The target is Flagellar associated protein, from the CS clade.

Target sequence: MMGWQMNERNVYFTDDFKVRLIKRVASDELGISDEEMESRLQQLGALLPGLESRLGKAPPKLVARLAASTGQVAVRLLALKELFPQANLSAMVNNRLGLLLDDDTAQLQAAATRLRQLLPDINVDKFVETFPLVLDVECFEMALEDAKRIMPGINVTSMLRNNPDVILSLVKGKNLIPYDQISNPWA

Starting binder sequence: QSLTYKIIVPLLIRYFNLKNAIERAKTLKSKKERKKAIKALRKARDETEALVMEYTRLYHEEQAQ

Backbone model:
Amino acid sequence: MMGWQMNERNVYFTDDFKVRLIKRVASDELGISDEEMESRLQQLGALLPGLESRLGKAPPKLVARLAASTGQVAVRLLALKELFPQANLSAMVNNRLGLLLDDDTAQLQAAATRLRQLLPDINVDKFVETFPLVLDVECFEMALEDAKRIMPGINVTSMLRNNPDVILSLVKGKNLIPYDQISNPWA
Amino acid sequence: QSLTYKIIVPLLIRYFNLKNAIERAKTLKSKKERKKAIKALRKARDETEALVMEYTRLYHEEQAQ
Repeated sequence: MMGWQMNERNVYFTDDFKVRLIKRVASDELGISDEEMESRLQQLGALLPGLESRLGKAPPKLVARLAASTGQVAVRLLALKELFPQANLSAMVNNRLGLLLDDDTAQLQAAATRLRQLLPDINVDKFVETFPLVLDVECFEMALEDAKRIMPGINVTSMLRNNPDVILSLVKGKNLIPYDQISNPWA
Repeated sequence: QSLTYKIIVPLLIRYFNLKNAIERAKTLKSKKERKKAIKALRKARDETEALVMEYTRLYHEEQAQ
């Protein structure tokens, strides 16, 4: 049992309370009842085992989008199975829930093609299963180039095969703002 | 938000990304590769930190006007 106490300055919640809050915020976003939200979440769980429990750790807006798009989720799962036939889709989605709605199929196909070109000696299906953020290939290529610049005497492909976390840590900044329009206000 | 502030946020993200990469590099199996990676990553972290400090100083100057 957690020893937390609630007060105005302490926002720590139990996991069960967090899950209920996420579902309530998502149902409010969609303008549907709690019962209808739960029905849609059960439909999602039928498509992919373990998906419902994963949603308890997701941003409420993403939960709402998934609940609004159960047919699109089904189509996306089929596309992912075709693109990455050796990957465990439940594991992949658990690592990146937004994959079910982000990017269209053509973008995913292009990303898969590019990753196989970049990583000819790596099992890309298993790599994407573990690190589905690499499907943001522009960011991943930037991380690879950055790693080569920072560590020029190191075999980056070998590092990806044995300990990818070093290089993948460089890709976490996918929200980097392009500064091609930055002027110097003090010049 | 100011253009100076928009530069600081990506630099802070890069700084923390480099700190995480250093921690992950400590688990590299090859001792030689581990030492080379950590040294190079620390240099990049320190360079990024210096940029953060410089743009933070510029931001404060901007706000004082």

All structures and effects described here come from a prediction model rather than from measurement, so real binding may differ.

The first variant carries Q65L, at the binder's last residue, where glutamine makes no lasting contact with the target. Predicted binding is essentially unchanged. Leucine finds no partner either, so the extra hydrophobic surface probably has nothing to bury against, and the starting design remains the parent.

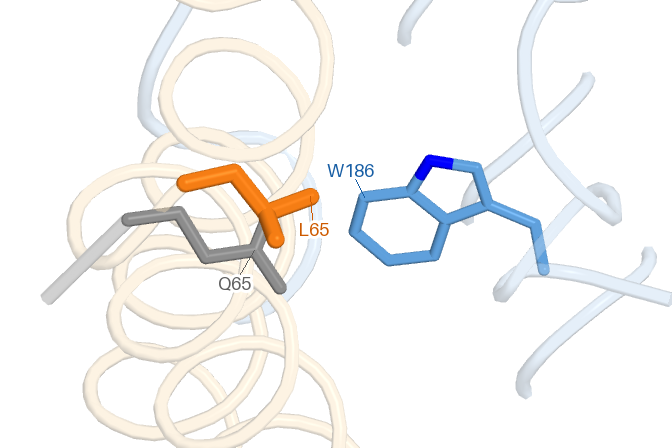
Q65L near target W186, with the old side chain in gray, the new one in orange and target residues in blue. These views use one predicted model apiece and draw its polar contacts as dashes; a bond that most other predictions lack is treated as absent in the text.

P10R replaces a proline in the binder's first helix that rests against target Y179. The calculation ranks it level with the parent. Arginine lies along target N175 and I177 instead, and binder R14 and R24 pick up contacts with target I182 and N163. These gains may simply offset the loss at Y179, and the mutation is not kept.

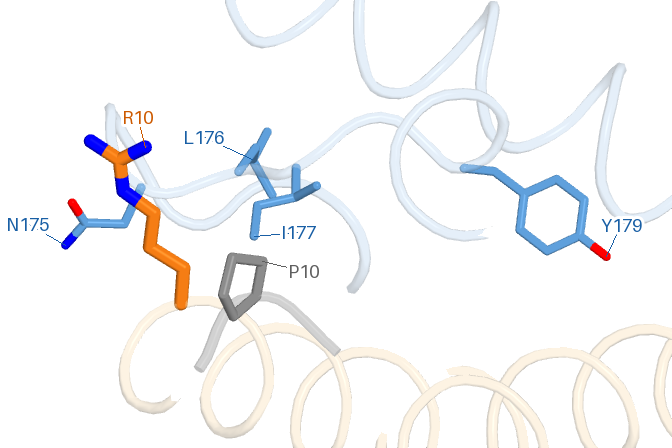
P10R with target N175, L176, I177 and Y179.

P10A removes the same proline from beside target Y179. This variant is predicted to bind more tightly and becomes the parent. Alanine only grazes target I177 and Y179, but binder L11, N17 and L18 now meet target I182, S169 and L170, respectively. Proline strains a helix, yet arginine relieved that too without benefit, so the small size of alanine may be what lets the helix settle.

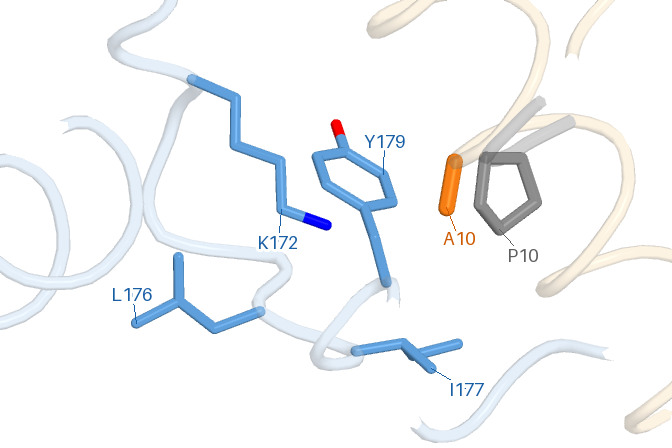
P10A with target K172, L176, I177 and Y179.

In the second helix, L58I alters a leucine that sits against target P185 and W186. The result is a large predicted loss. Isoleucine holds neither residue, and binder I7 and L11 come away from target I182, although binder N20 gains a hydrogen bond to target S169. Isoleucine branches closer to the backbone than leucine, which suggests that this site needs the right shape as well as hydrophobicity.

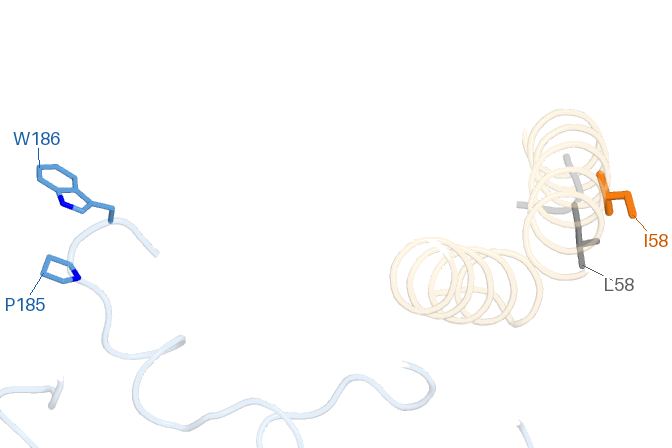
L58I with target P185 and W186.

The next variant pairs L58N, at that same leucine, with E61L, at a glutamate that brushes target W186. It is a poorer predicted binder than the parent. Neither new residue keeps a stable contact, and binder N17 and L18 lose their hold on target S169 to V171. A polar amide is a plausible mismatch for proline and tryptophan rings, but the two mutations cannot be judged separately.

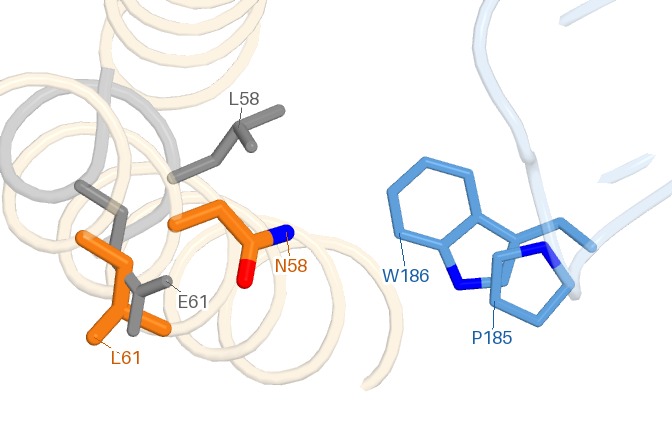
L58N and E61L with target P185 and W186.

L51Q changes a second-helix leucine lying against target N184. The calculation strongly disfavors it. Glutamine makes no lasting contact and the binder shifts, gaining a contact at target V166 but losing those of binder I7 and L11 with target I182, and of binder R14 with target Y179. The nonpolar leucine probably helps seat this end of the binder.

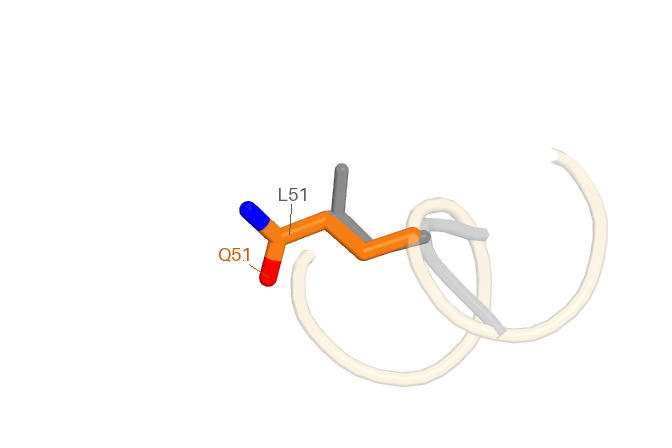
L51Q, with the old binder superimposed on the new pose and no target residue near enough to draw.

N20H and K36A come together. Binder N20 lightly touches target S169, while binder K36 hydrogen-bonds to the backbone of target G153 and leans on G153 and I154. The pair is predicted to bind more weakly. Histidine still only skims S169, alanine retains just I154, and the binder shifts. Losing the lysine's hydrogen bond is a reasonable explanation, though the histidine may contribute.

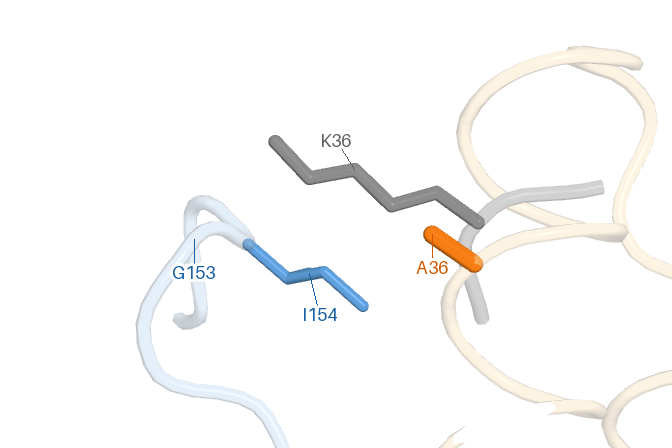
K36A with target G153 and I154.

A25Y puts an aromatic ring in place of a first-helix alanine that just reaches target V166. Predicted binding falls sharply. The binder adopts a different pose, in which tyrosine has no stable partner. The original arrangement probably lacks room for so large a side chain.

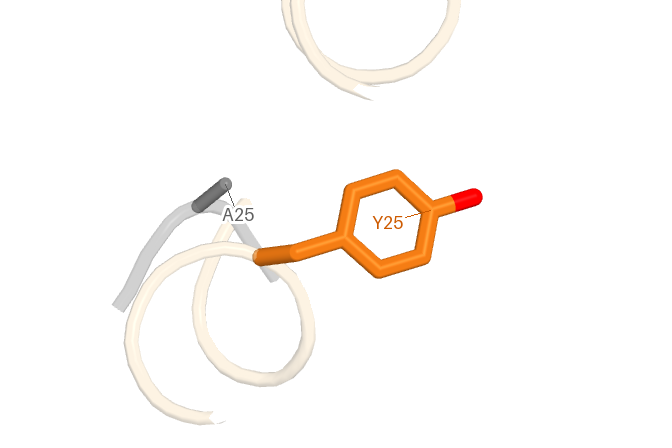
A25Y, with the old binder superimposed on the new pose and no target residue near enough to draw.

One helical turn earlier, A21V enlarges an alanine in light contact with target V166, S169 and L170. This is a much poorer predicted binder. The model cannot place it on the target with confidence, so no new contacts can be read. Alanine's light contacts may reflect a close fit that two more methyl groups would disrupt.

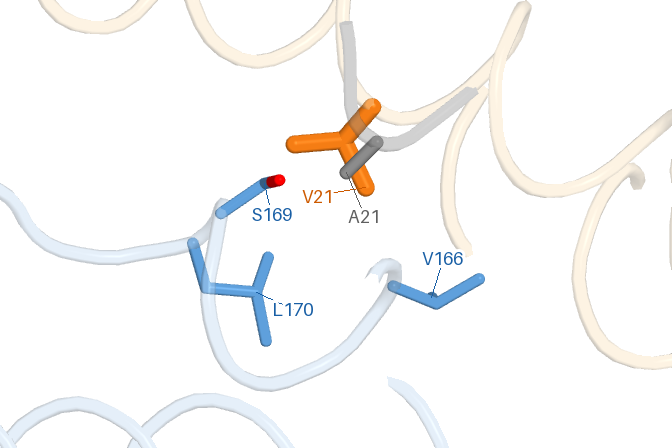
A21V with target V166, S169 and L170.

A21V, at that alanine facing target V166, S169 and L170, is then combined with V9T, at a valine with no regular target contact. The calculation heavily disfavors the pair. Again there is no reliable placement. A21V did the same alone, so all that can be said of V9T is that it offers no rescue.

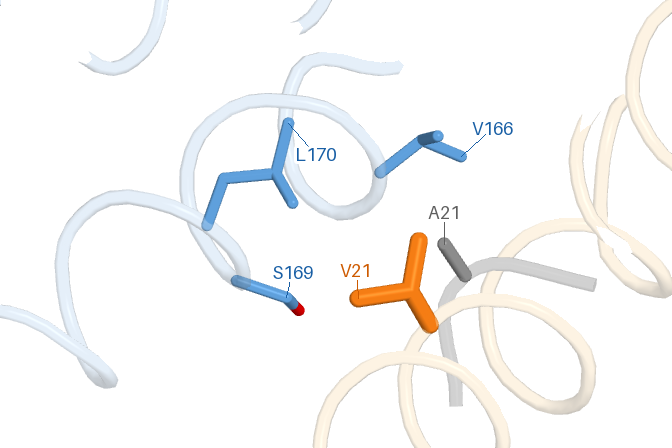
A21V from the double variant, with target V166, S169 and L170.

L28I lies in the loop between the binder's helices, where leucine contacts target N163. It gives a predicted gain and joins P10A in the parent. Isoleucine touches the same residue, while binder N17, L51 and E54 lose interactions with target V171, N184 and W186. The contacts do not explain the improvement, though branching near the backbone might suit this loop.

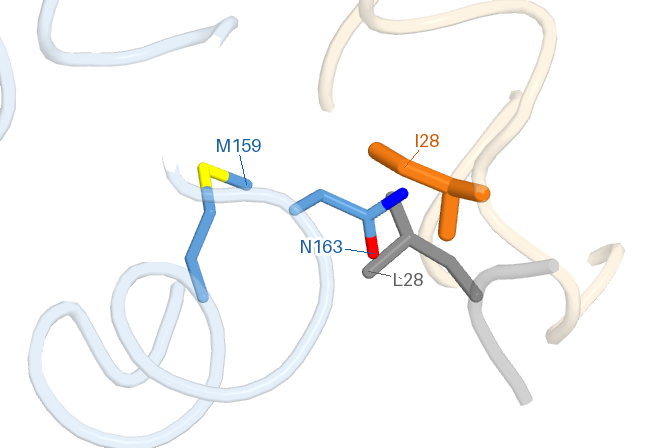
L28I with target M159 and N163.

The following variant combines R24K and E54Q. Binder R24 lies across target D165 and V166, and binder E54 has no persistent contact in the current parent. The calculation favors the pair, and both mutations are carried forward. Lysine keeps the arginine's partners and its positive charge. Glutamine nestles against target N184, P185 and W186, with a backbone hydrogen bond to W186, while binder I7 and L51 gain target I177 and S183. A neutral residue may sit more easily by this end of the target, but neither mutation is tested alone.

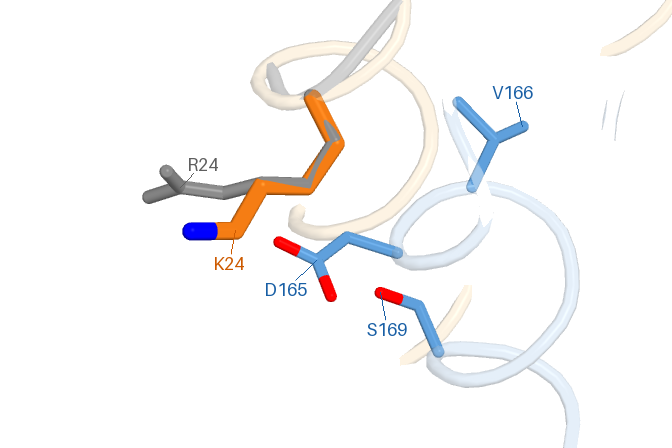
R24K with target D165, V166 and S169, the old binder superimposed on the new pose.

A25V returns to the alanine at the edge of target V166. The variant is predicted to bind more weakly. Valine makes fuller contact with V166, so more contact is not necessarily better. Taken with A25Y, this suggests that extra bulk here interferes with the seating of the helix.

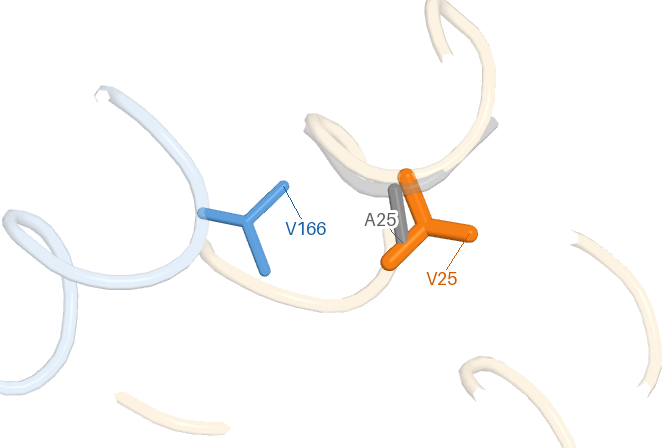
A25V with target V166.

I13Y exchanges a first-helix isoleucine that rests on target L176. The calculation shows no clear preference, and the parent stands. Tyrosine covers the same leucine, so either an aliphatic or an aromatic surface seems adequate.

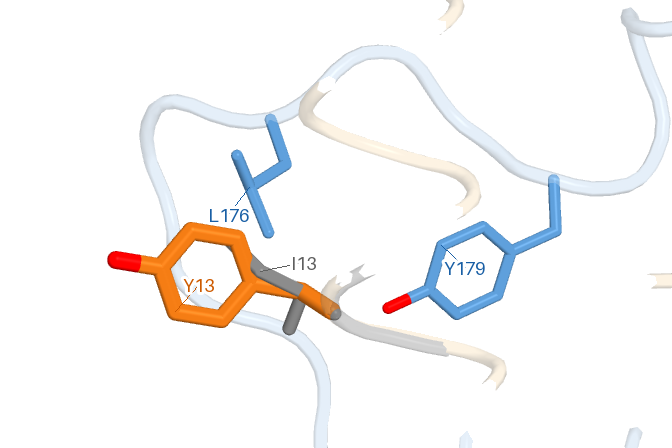
I13Y with target L176 and Y179.

Q54T shortens the glutamine that contacts target N184, P185 and W186 and forms the backbone hydrogen bond to W186. Predicted binding stays about the same, and glutamine is retained. Threonine keeps P185 and W186 without the hydrogen bond. Binder L11 gains target Y179, while binder I7, L51 and E61 each lose a contact. The hydrogen bond therefore looks dispensable.

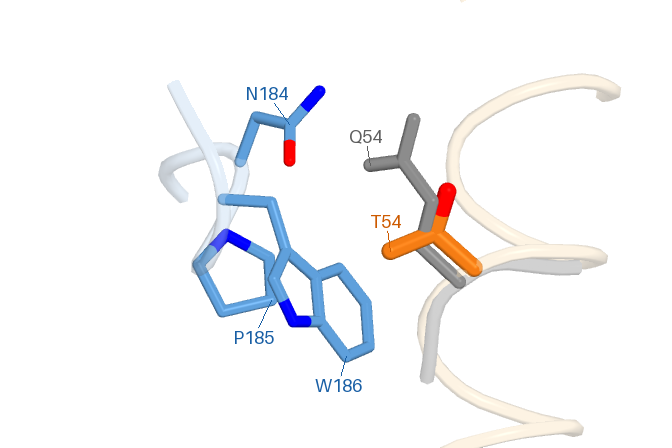
Q54T with target N184, P185 and W186.

K24V replaces the lysine lying over target D165 and V166. A large predicted loss follows. Valine touches both residues, but binder T27 loses its hydrogen bond to target N163, and binder I7 and L51 slip from target I177 and S183. Arginine and lysine both offer a long, flexible chain and a positive charge near the aspartate, and valine probably suffers for lacking these.

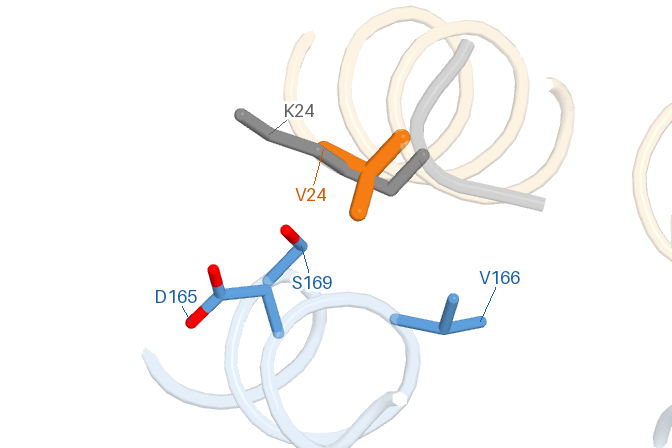
K24V with target D165, V166 and S169.

N17L is paired with A25Y. Binder N17 makes glancing contacts with target S169, V171, K172 and Y179, and binder A25 with target V166. The variant is a poorer predicted binder. It takes a different pose, with leucine against target S169, I177 and I182 and tyrosine grazing target P178. A25Y alone also displaced the binder on an earlier parent, so the leucine's own effect is uncertain.

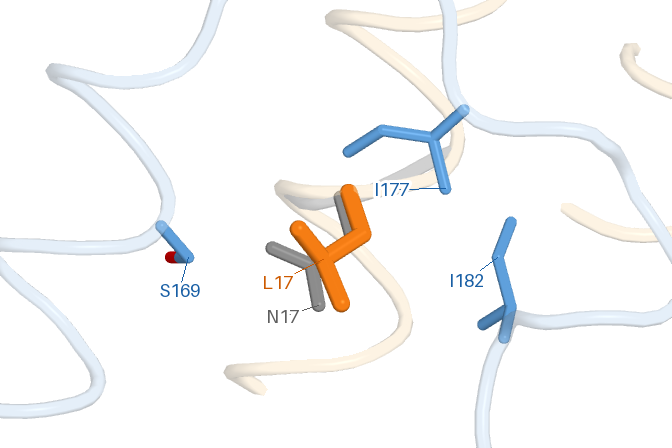
N17L with target S169, I177 and I182, the old binder superimposed on the new pose.

I7R and N17Y alter two first-helix residues, the isoleucine pressed against target I177 and I182 and the asparagine that skims target S169, V171, K172 and Y179. The calculation disfavors this variant. Arginine keeps only I182, and tyrosine lies against V171 and K172. A charge may be ill suited to the two target isoleucines, although the tyrosine's bulk could also be responsible.

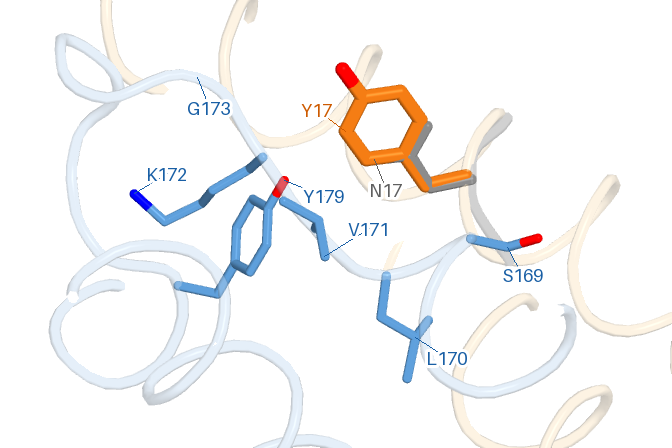
N17Y with target S169, L170, V171, K172, G173 and Y179.

The best design carries P10A, R24K, L28I and E54Q. It is a far better predicted binder than the starting design, and its interface is modelled with confidence.

Final binder sequence: QSLTYKIIVALLIRYFNLKNAIEKAKTIKSKKERKKAIKALRKARDETEALVMQYTRLYHEEQAQ

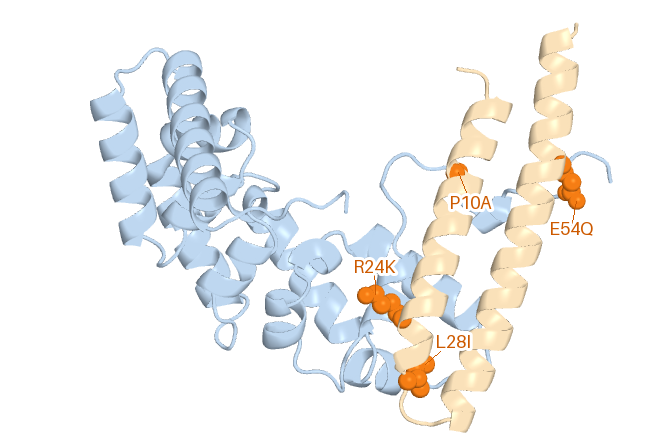
The final complex, with the target in pale blue, the binder in pale orange and the mutated side chains as orange spheres.

Against this target, the predictions favor nonpolar side chains along its C-terminal stretch. Binder I7, L11 and I13 cover target I177, I182 and L176, while binder L51, Y55 and L58 line target S183 to W186, flanked by binder R57 and E61. Leucine is preferred at 51 and 58, and glutamine or threonine serves at 54. A second hydrophobic patch, target I150 and M151, is met by binder A40, L41 and A44, which are never varied.

Polar contacts accompany these patches in the model. Binder R14 forms a salt bridge with target D146, and binder N20, T27 and K36 hydrogen-bond to target S169, N163 and the G153 backbone. The calculation prefers a long, positive side chain at binder position 24, beside target D165 and V166, isoleucine in the loop at 28, and alanine at 10, 21 and 25. It argues against added bulk at 21 or 25, valine at 24, glutamine at 51 and even isoleucine at 58.